User: The target is the beta subunit of a sodium-specific ATP synthase from Bacillota, possibly just one domain of it.

Target sequence: MGKEHYETAREVQRYLQKYNELQDIIAILGMDELSDEDKKIVSRARKMIRFLAQPMFVAEKFTGMAGVYVRREDTVRGFKEILSGKHDDLPEAAFYNVGTIEDAVKKAETL

Starting minibinder, 89 residues: ERRRRRAESSREYAEEFKLAIRRGNSKELILYYLLADDSGDGSDIFMDFIKENGPVYSDSRLRNFLLFAIDMGDDEVADEILRLLRERR

Predicted complex (target, then binder):
Amino acid sequence: MGKEHYETAREVQRYLQKYNELQDIIAILGMDELSDEDKKIVSRARKMIRFLAQPMFVAEKFTGMAGVYVRREDTVRGFKEILSGKHDDLPEAAFYNVGTIEDAVKKAETL
Amino acid sequence: ERRRRRAESSREYAEEFKLAIRRGNSKELILYYLLADDSGDGSDIFMDFIKENGPVYSDSRLRNFLLFAIDMGDDEVADEILRLLRERR
Repeated sequence: MGKEHYETAREVQRYLQKYNELQDIIAILGMDELSDEDKKIVSRARKMIRFLAQPMFVAEKFTGMAGVYVRREDTVRGFKEILSGKHDDLPEAAFYNVGTIEDAVKKAETL
Repeated sequence: ERRRRRAESSREYAEEFKLAIRRGNSKELILYYLLADDSGDGSDIFMDFIKENGPVYSDSRLRNFLLFAIDMGDDEVADEILRLLRERR
């Protein structure tokens, strides 16, 4: 397994953690108190949260929903593209209920 | 408290991975496998989970975890899942 995949996972976690920290600031002082850089972190973190929130691929005994398995290479590529800012122009809604990052890009064309 | 927070951080990745296993979301599962395995524990956690819970899982659920194991290159867990599936025939 490539070192790149581990590094990407750590970077995703760093963004999600930073987002959690910034939520306290936003709640007390508002979005306008964030630097432009922190606003980017919030936007990218929100996209990653949505990208992660796919339907389950593993059936639970209490659910009938079918899951979709997204392979490691496609998953990590999606993370890297979001982290790099390549998709900063896409609406956050494009990242809901998609498999690959290419699905999100295509979905954004219809929003 | 700092030493406890460091131990909690490492334990948090392991706990997040266990939660991801229960949810069955592939992207989340991949993320937390990678985070837990970066500290050296991901494959061991996955093996322990399959040995403990795998015998009572449906064939469909085991096949989904087999797909994940193969995708992550976790040959030992893949072999264990295959063993469980073969025992059912």

Where does the binder sit?

Expert: Its second helix lies along the target's helical surface around Ala9, Leu52 and Phe79, while its fourth meets target Phe57 and the loop carrying Tyr69. All structures and outcomes here are computed predictions, plausible but unverified by measurement.

User: Binder Arg61 touches target Val58 and forms a salt bridge with Glu60, binder Met72 touches target Met1 and Arg72, and binder Gly42 has no stable contact. Are Gly42 to Pro, Arg61 to Gln and Met72 to Leu together likely to make the binder stickier?

Expert: No, likely far less sticky. Gln61 hydrogen-bonds to the backbone of target Val58 but loses the salt bridge, and Leu72 loses steady contact. Proline may also disturb the third helix, so the blame cannot be assigned.

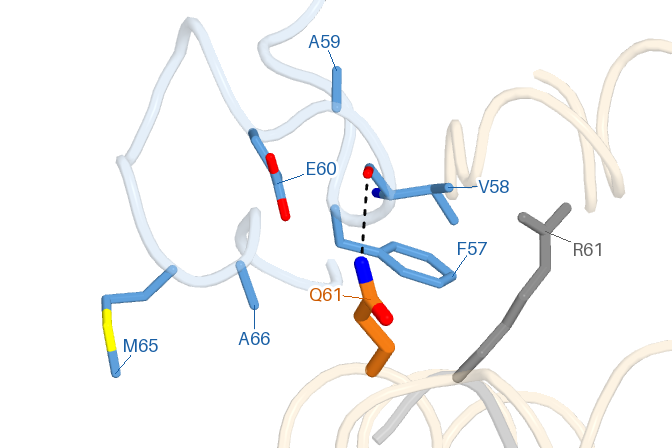
Arg61 to Gln near target Val58 and Glu60, with the old side chain gray, the new one orange and target residues blue. In every panel, a dashed line is a polar contact in that particular model; a bond that most other predictions lack is treated as absent in the text.

User: Binder Leu31 nestles among target Ala9, Val12, Leu52 and Phe79. Does Leu31 to Arg improve binding?

Expert: No, predicted binding is much worse, and the variant cannot be placed reliably on the target. This greasy pocket probably cannot accommodate a long, charged side chain.

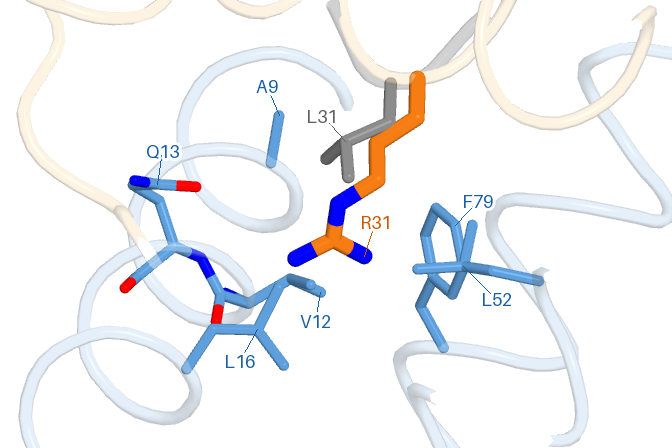
Leu31 to Arg, laid onto the earlier pose, among target Ala9, Val12, Leu52 and Phe79.

User: Binder Leu35 rests against target Ala9, Arg10 and Gln13. Should I expect Leu35 to Ala to leave binding intact, or change it?

Expert: Expect a large change for the worse. Alanine only grazes target Ala9 and Gln13, and is probably too short to cover this stretch of helix.

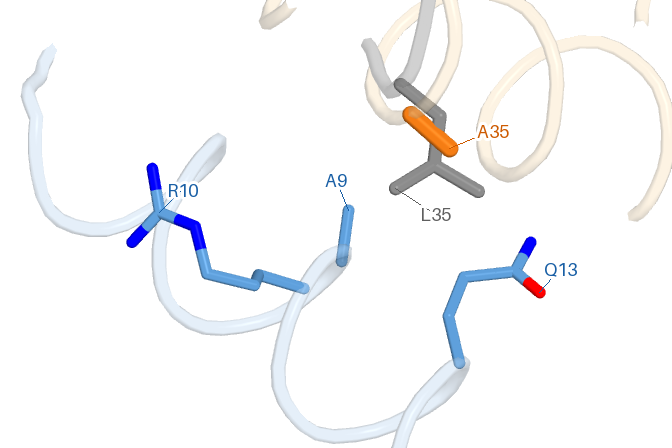
Leu35 to Ala beside target Ala9, Arg10 and Gln13.

User: Binder Asp71 lies against target Tyr69, Arg71 and Arg72, hydrogen-bonding to Tyr69 and the Arg72 backbone. Is Asp71 to Asn likely to make the binder stickier?

Expert: No, likely much less sticky, although asparagine keeps the same contacts. The two side chains have nearly the same shape, which suggests that the negative charge matters beside these target arginines.

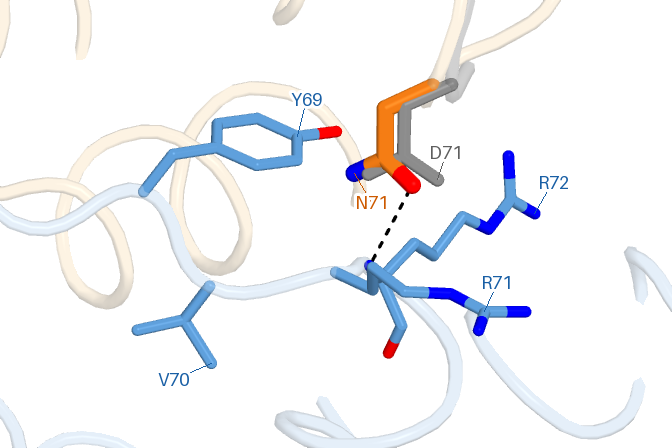
Asp71 to Asn beside target Tyr69, Arg71 and Arg72.

User: Binder Ala7 has no stable contact. Binder Asp38 touches target Tyr6 and pairs with Arg10, while binder Asn64 touches target Phe57 and hydrogen-bonds to its backbone. Do Ala7 to Glu, Asp38 to Lys and Asn64 to Phe improve binding?

Expert: Yes, predicted binding goes up, and this variant replaces the start as the working design. Phe64 lies against target Phe57 and Tyr69, Lys38 just brushes target Tyr6 without the salt bridge, and Glu7 makes no lasting contact. Aromatic packing is a plausible reason, but no substitution is isolated.

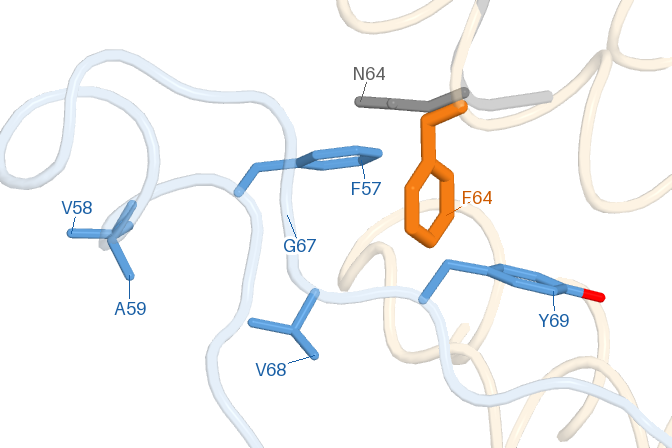
Asn64 to Phe near target Phe57 and Tyr69.

User: In that working design, Leu34 touches target His5 and Ala9. Should I expect Leu34 to Ile to change binding?

Expert: Expect it to stay about the same. Isoleucine also reaches target Tyr6 and Arg72, without evident benefit. Either hydrophobic shape seems to fit, and Leu34 stays.

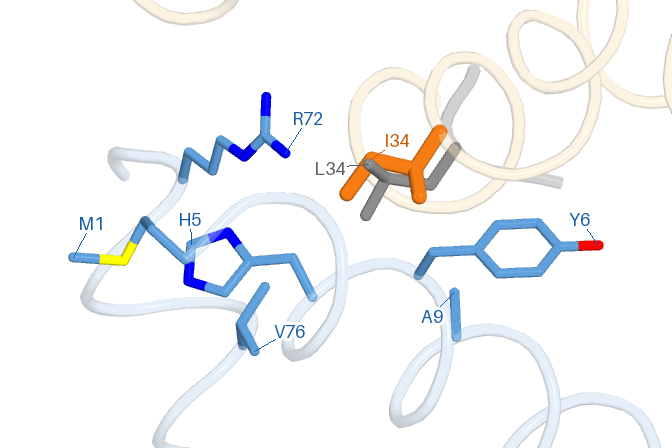
Leu34 to Ile near target His5, Tyr6, Ala9 and Arg72.

User: Binder Arg61 now leans on target Phe57, while binder Ile45 and Asp79 have no stable contacts. Are Ile45 to Val, Arg61 to Gln and Asp79 to Glu likely to make the binder stickier?

Expert: No, likely less sticky. Gln61 only skims target Val58, and the other two still lack steady contact. Losing arginine's reach or charge may hurt, though effects within the binder could contribute.

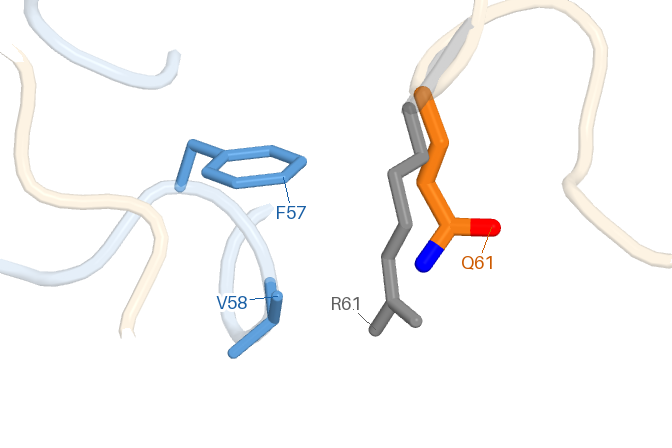
Arg61 to Gln beside target Phe57 and Val58.

User: Binder Glu28 grazes target Leu52, binder Phe64 meets target Phe57 and Tyr69, and binder Met72 touches target Arg72. Do Glu28 to Trp, Phe64 to Arg and Met72 to Tyr improve binding?

Expert: No, predicted binding falls sharply, and there is no dependable placement from which to read contacts. A charge in the aromatic patch could be responsible, as could added bulk at the other positions.

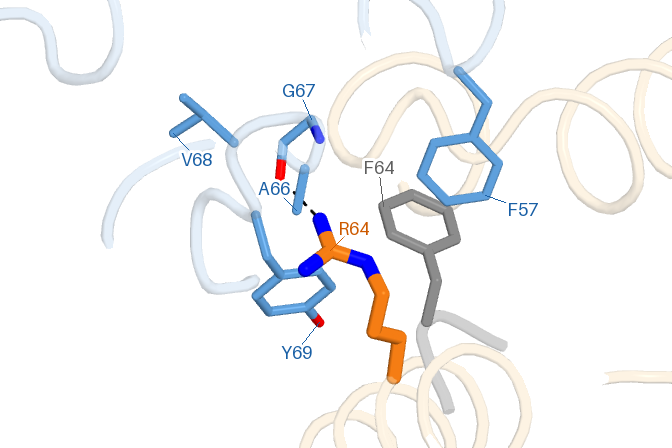
Phe64 to Arg near target Phe57 and Tyr69.

User: Binder Ile30 touches target Arg72 and Thr75, binder Ser60 brushes target Glu60, and Phe64 has the same aromatic partners. Should I expect Ile30 to Val, Ser60 to Gly and Phe64 to Trp to leave binding intact?

Expert: Expect a change for the worse. Val30 and Trp64 keep their partners, Trp64 adds a hydrogen bond to the backbone of target Gly67, and Gly60 grazes target Ala66. These contacts do not explain the drop; glycine might loosen the helix.

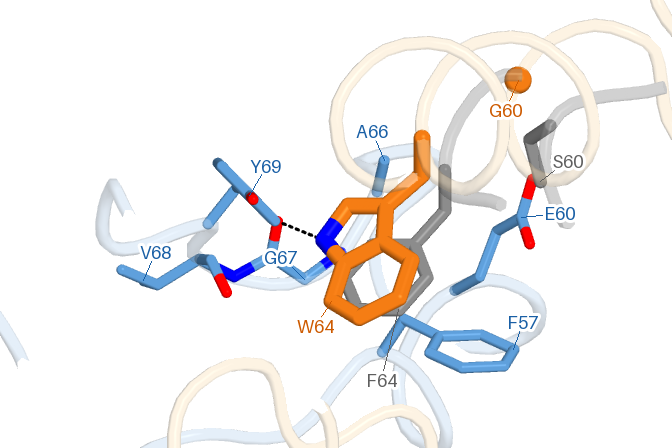
Phe64 to Trp and Ser60 to Gly near target Phe57, Ala66, Gly67 and Tyr69.

User: Binder Ala36 has no lasting contact with the target. Is Ala36 to Leu likely to make the binder stickier?

Expert: Yes, likely stickier, and Leu36 joins the working design. It has no steady target contact either, so the cause is unclear. It may support the second helix through better packing within the binder.

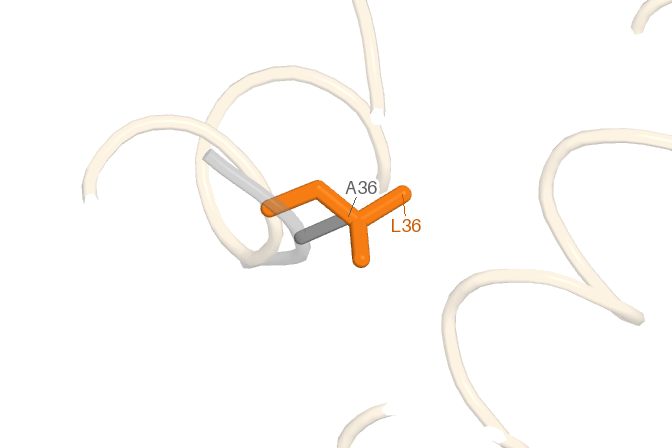
Ala36 to Leu, with no target residue close enough to be drawn.

User: Binder Asp71 still engages target Tyr69, Arg71 and Arg72. Does Asp71 to Arg improve binding?

Expert: No, it is predicted to bind far worse. The hydrogen bonds disappear, and the new positive charge sits close to target Arg71. Together with the asparagine result, this suggests a need for an acidic side chain.

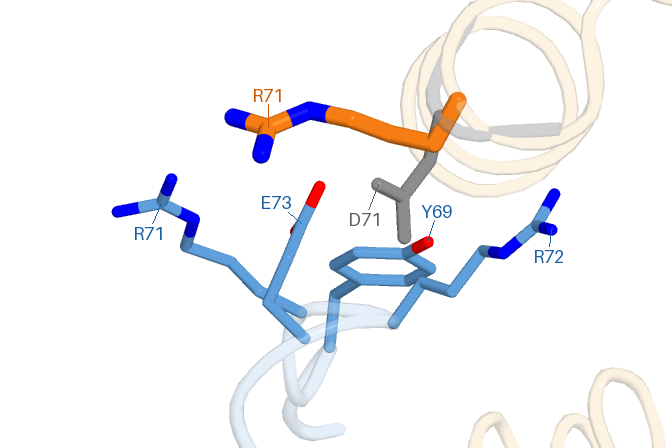
Binder Asp71 to Arg facing target Tyr69, Arg71 and Arg72.

User: Binder Arg23 touches target Met56 and shares a backbone hydrogen bond with Phe57. Binder Tyr32 grazes target Gln13, and binder Lys38 rests on target Tyr6. Should I expect Arg23 to Lys, Tyr32 to Ala and Lys38 to Ser to change binding?

Expert: Yes, likely for the worse. Lys23 touches target Met56 and Val58, with its backbone bond shifted to Val58, while Ala32 and Ser38 lose contact. Binder Leu31 also loses target Val12 and Leu52, so the combination may unseat the second helix.

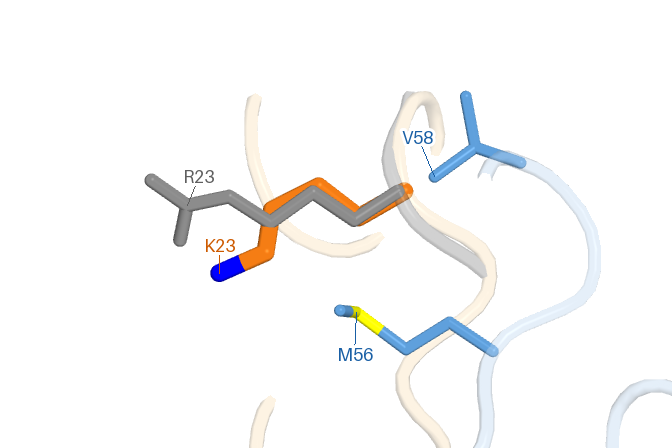
Arg23 to Lys beside target Met56 and Val58.

User: With binder Lys38 resting on target Tyr6, is Lys38 to Met alone likely to make the binder stickier?

Expert: No, likely unchanged. Methionine meets the same ring, suggesting that the positive charge is dispensable. Lys38 stays.

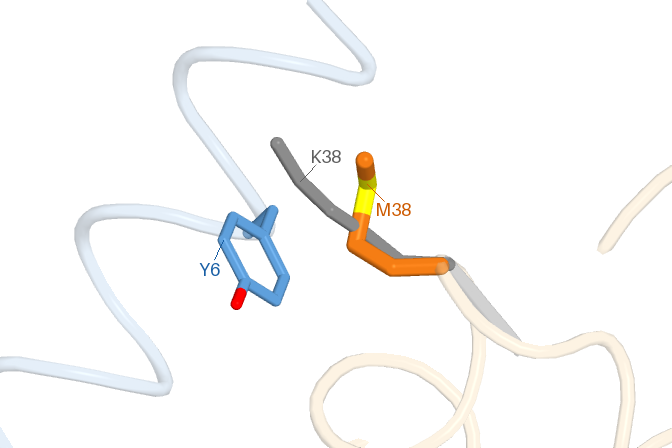
Lys38 to Met beside target Tyr6.

User: Binder Lys27 tucks against target Phe51, Gln54, Val70 and their neighbours, hydrogen-bonding to the backbones of Phe51, Val98 and Gly99. Binder Phe65 and Phe68 touch target Phe57 and Tyr69, respectively. Do Lys27 to Gln, Phe65 to Leu and Phe68 to Leu improve binding?

Expert: No, predicted binding is far weaker. Gln27 keeps the bond to target Gly99 but loses those to Phe51 and Val98. Leu65 loses contact, while Leu68 still meets target Tyr69. Lysine's charged tip probably suits the clustered backbone carbonyls, though the lost rings may matter too.

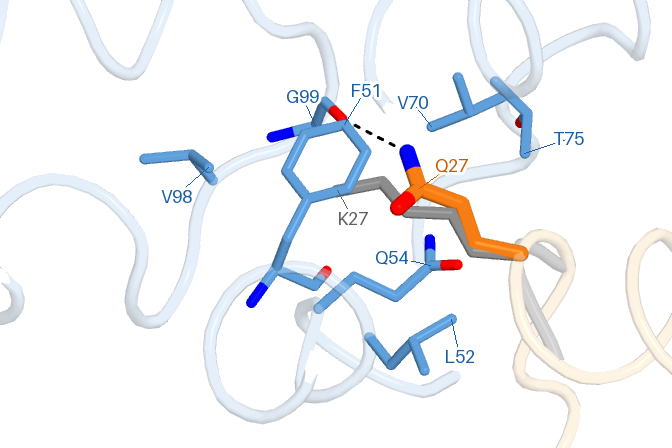
Lys27 to Gln among target Phe51, Gln54, Val98 and Gly99.

User: Binder Leu67 lies against target Tyr69. Should I expect Leu67 to Ile to leave binding intact?

Expert: Yes, expect it to remain intact. Isoleucine meets the same ring, presumably offering a similar nonpolar surface. Leu67 stays.

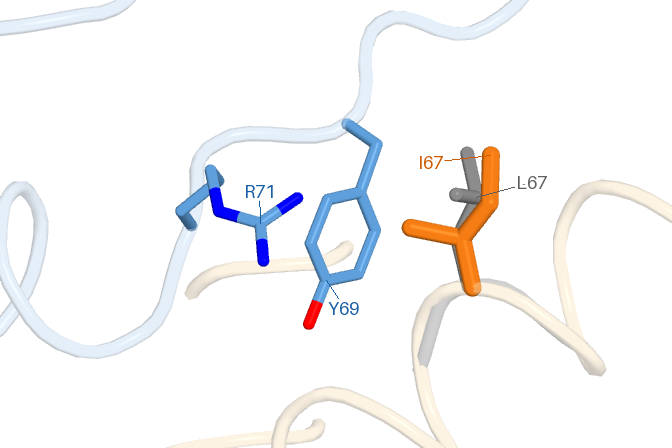
Leu67 to Ile near target Tyr69 and Arg71.

User: Binder Ser60 lightly brushes target Glu60 and Ala66. Is Ser60 to Val likely to make the binder stickier?

Expert: No, likely about the same. Valine sits more fully against target Ala66, but that small contact seems to add little, and Ser60 stays.

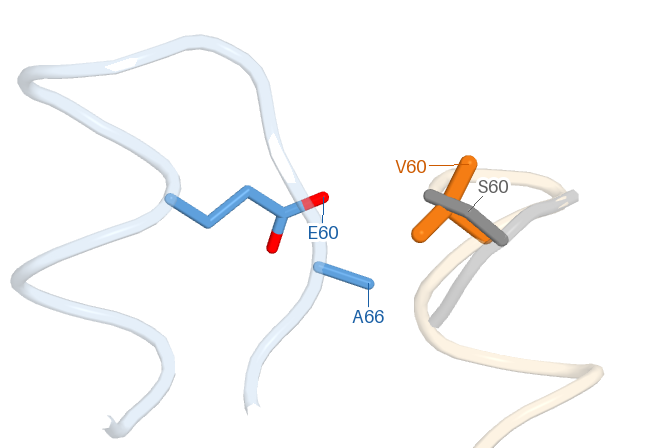
Ser60 to Val near target Glu60 and Ala66.

User: Which design comes out best overall?

Expert: The working design carrying Ala7 to Glu, Ala36 to Leu, Asp38 to Lys and Asn64 to Phe. It is predicted to bind better than the start, with a confidently modelled interface.

Its sequence: ERRRRREESSREYAEEFKLAIRRGNSKELILYYLLLDKSGDGSDIFMDFIKENGPVYSDSRLRFFLLFAIDMGDDEVADEILRLLRERR

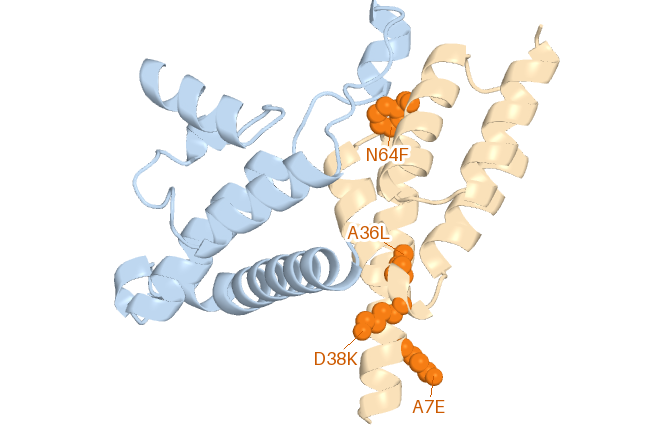
The final complex, with the target pale blue, the binder pale orange and side chains that differ from the start as orange spheres.

User: What does this target want from a binder?

Expert: The predictions most clearly favor leucine at binder position 31 for the hydrophobic pocket, a sizeable nonpolar side chain at 35, and an acid at 71 beside the target's arginines. They also favor Leu36, away from direct contact.

With less certainty, since those substitutions come in groups, they favor binder Lys27 against the target's backbone carbonyls, Arg61 near target Glu60, and phenylalanines at 64, 65 and 68 around target Phe57 and Tyr69. Binder positions 34, 38, 60 and 67 each tolerate a modest swap.

They argue against burying a charge at binder position 31, shrinking 35, and neutralizing or reversing the charge at 71.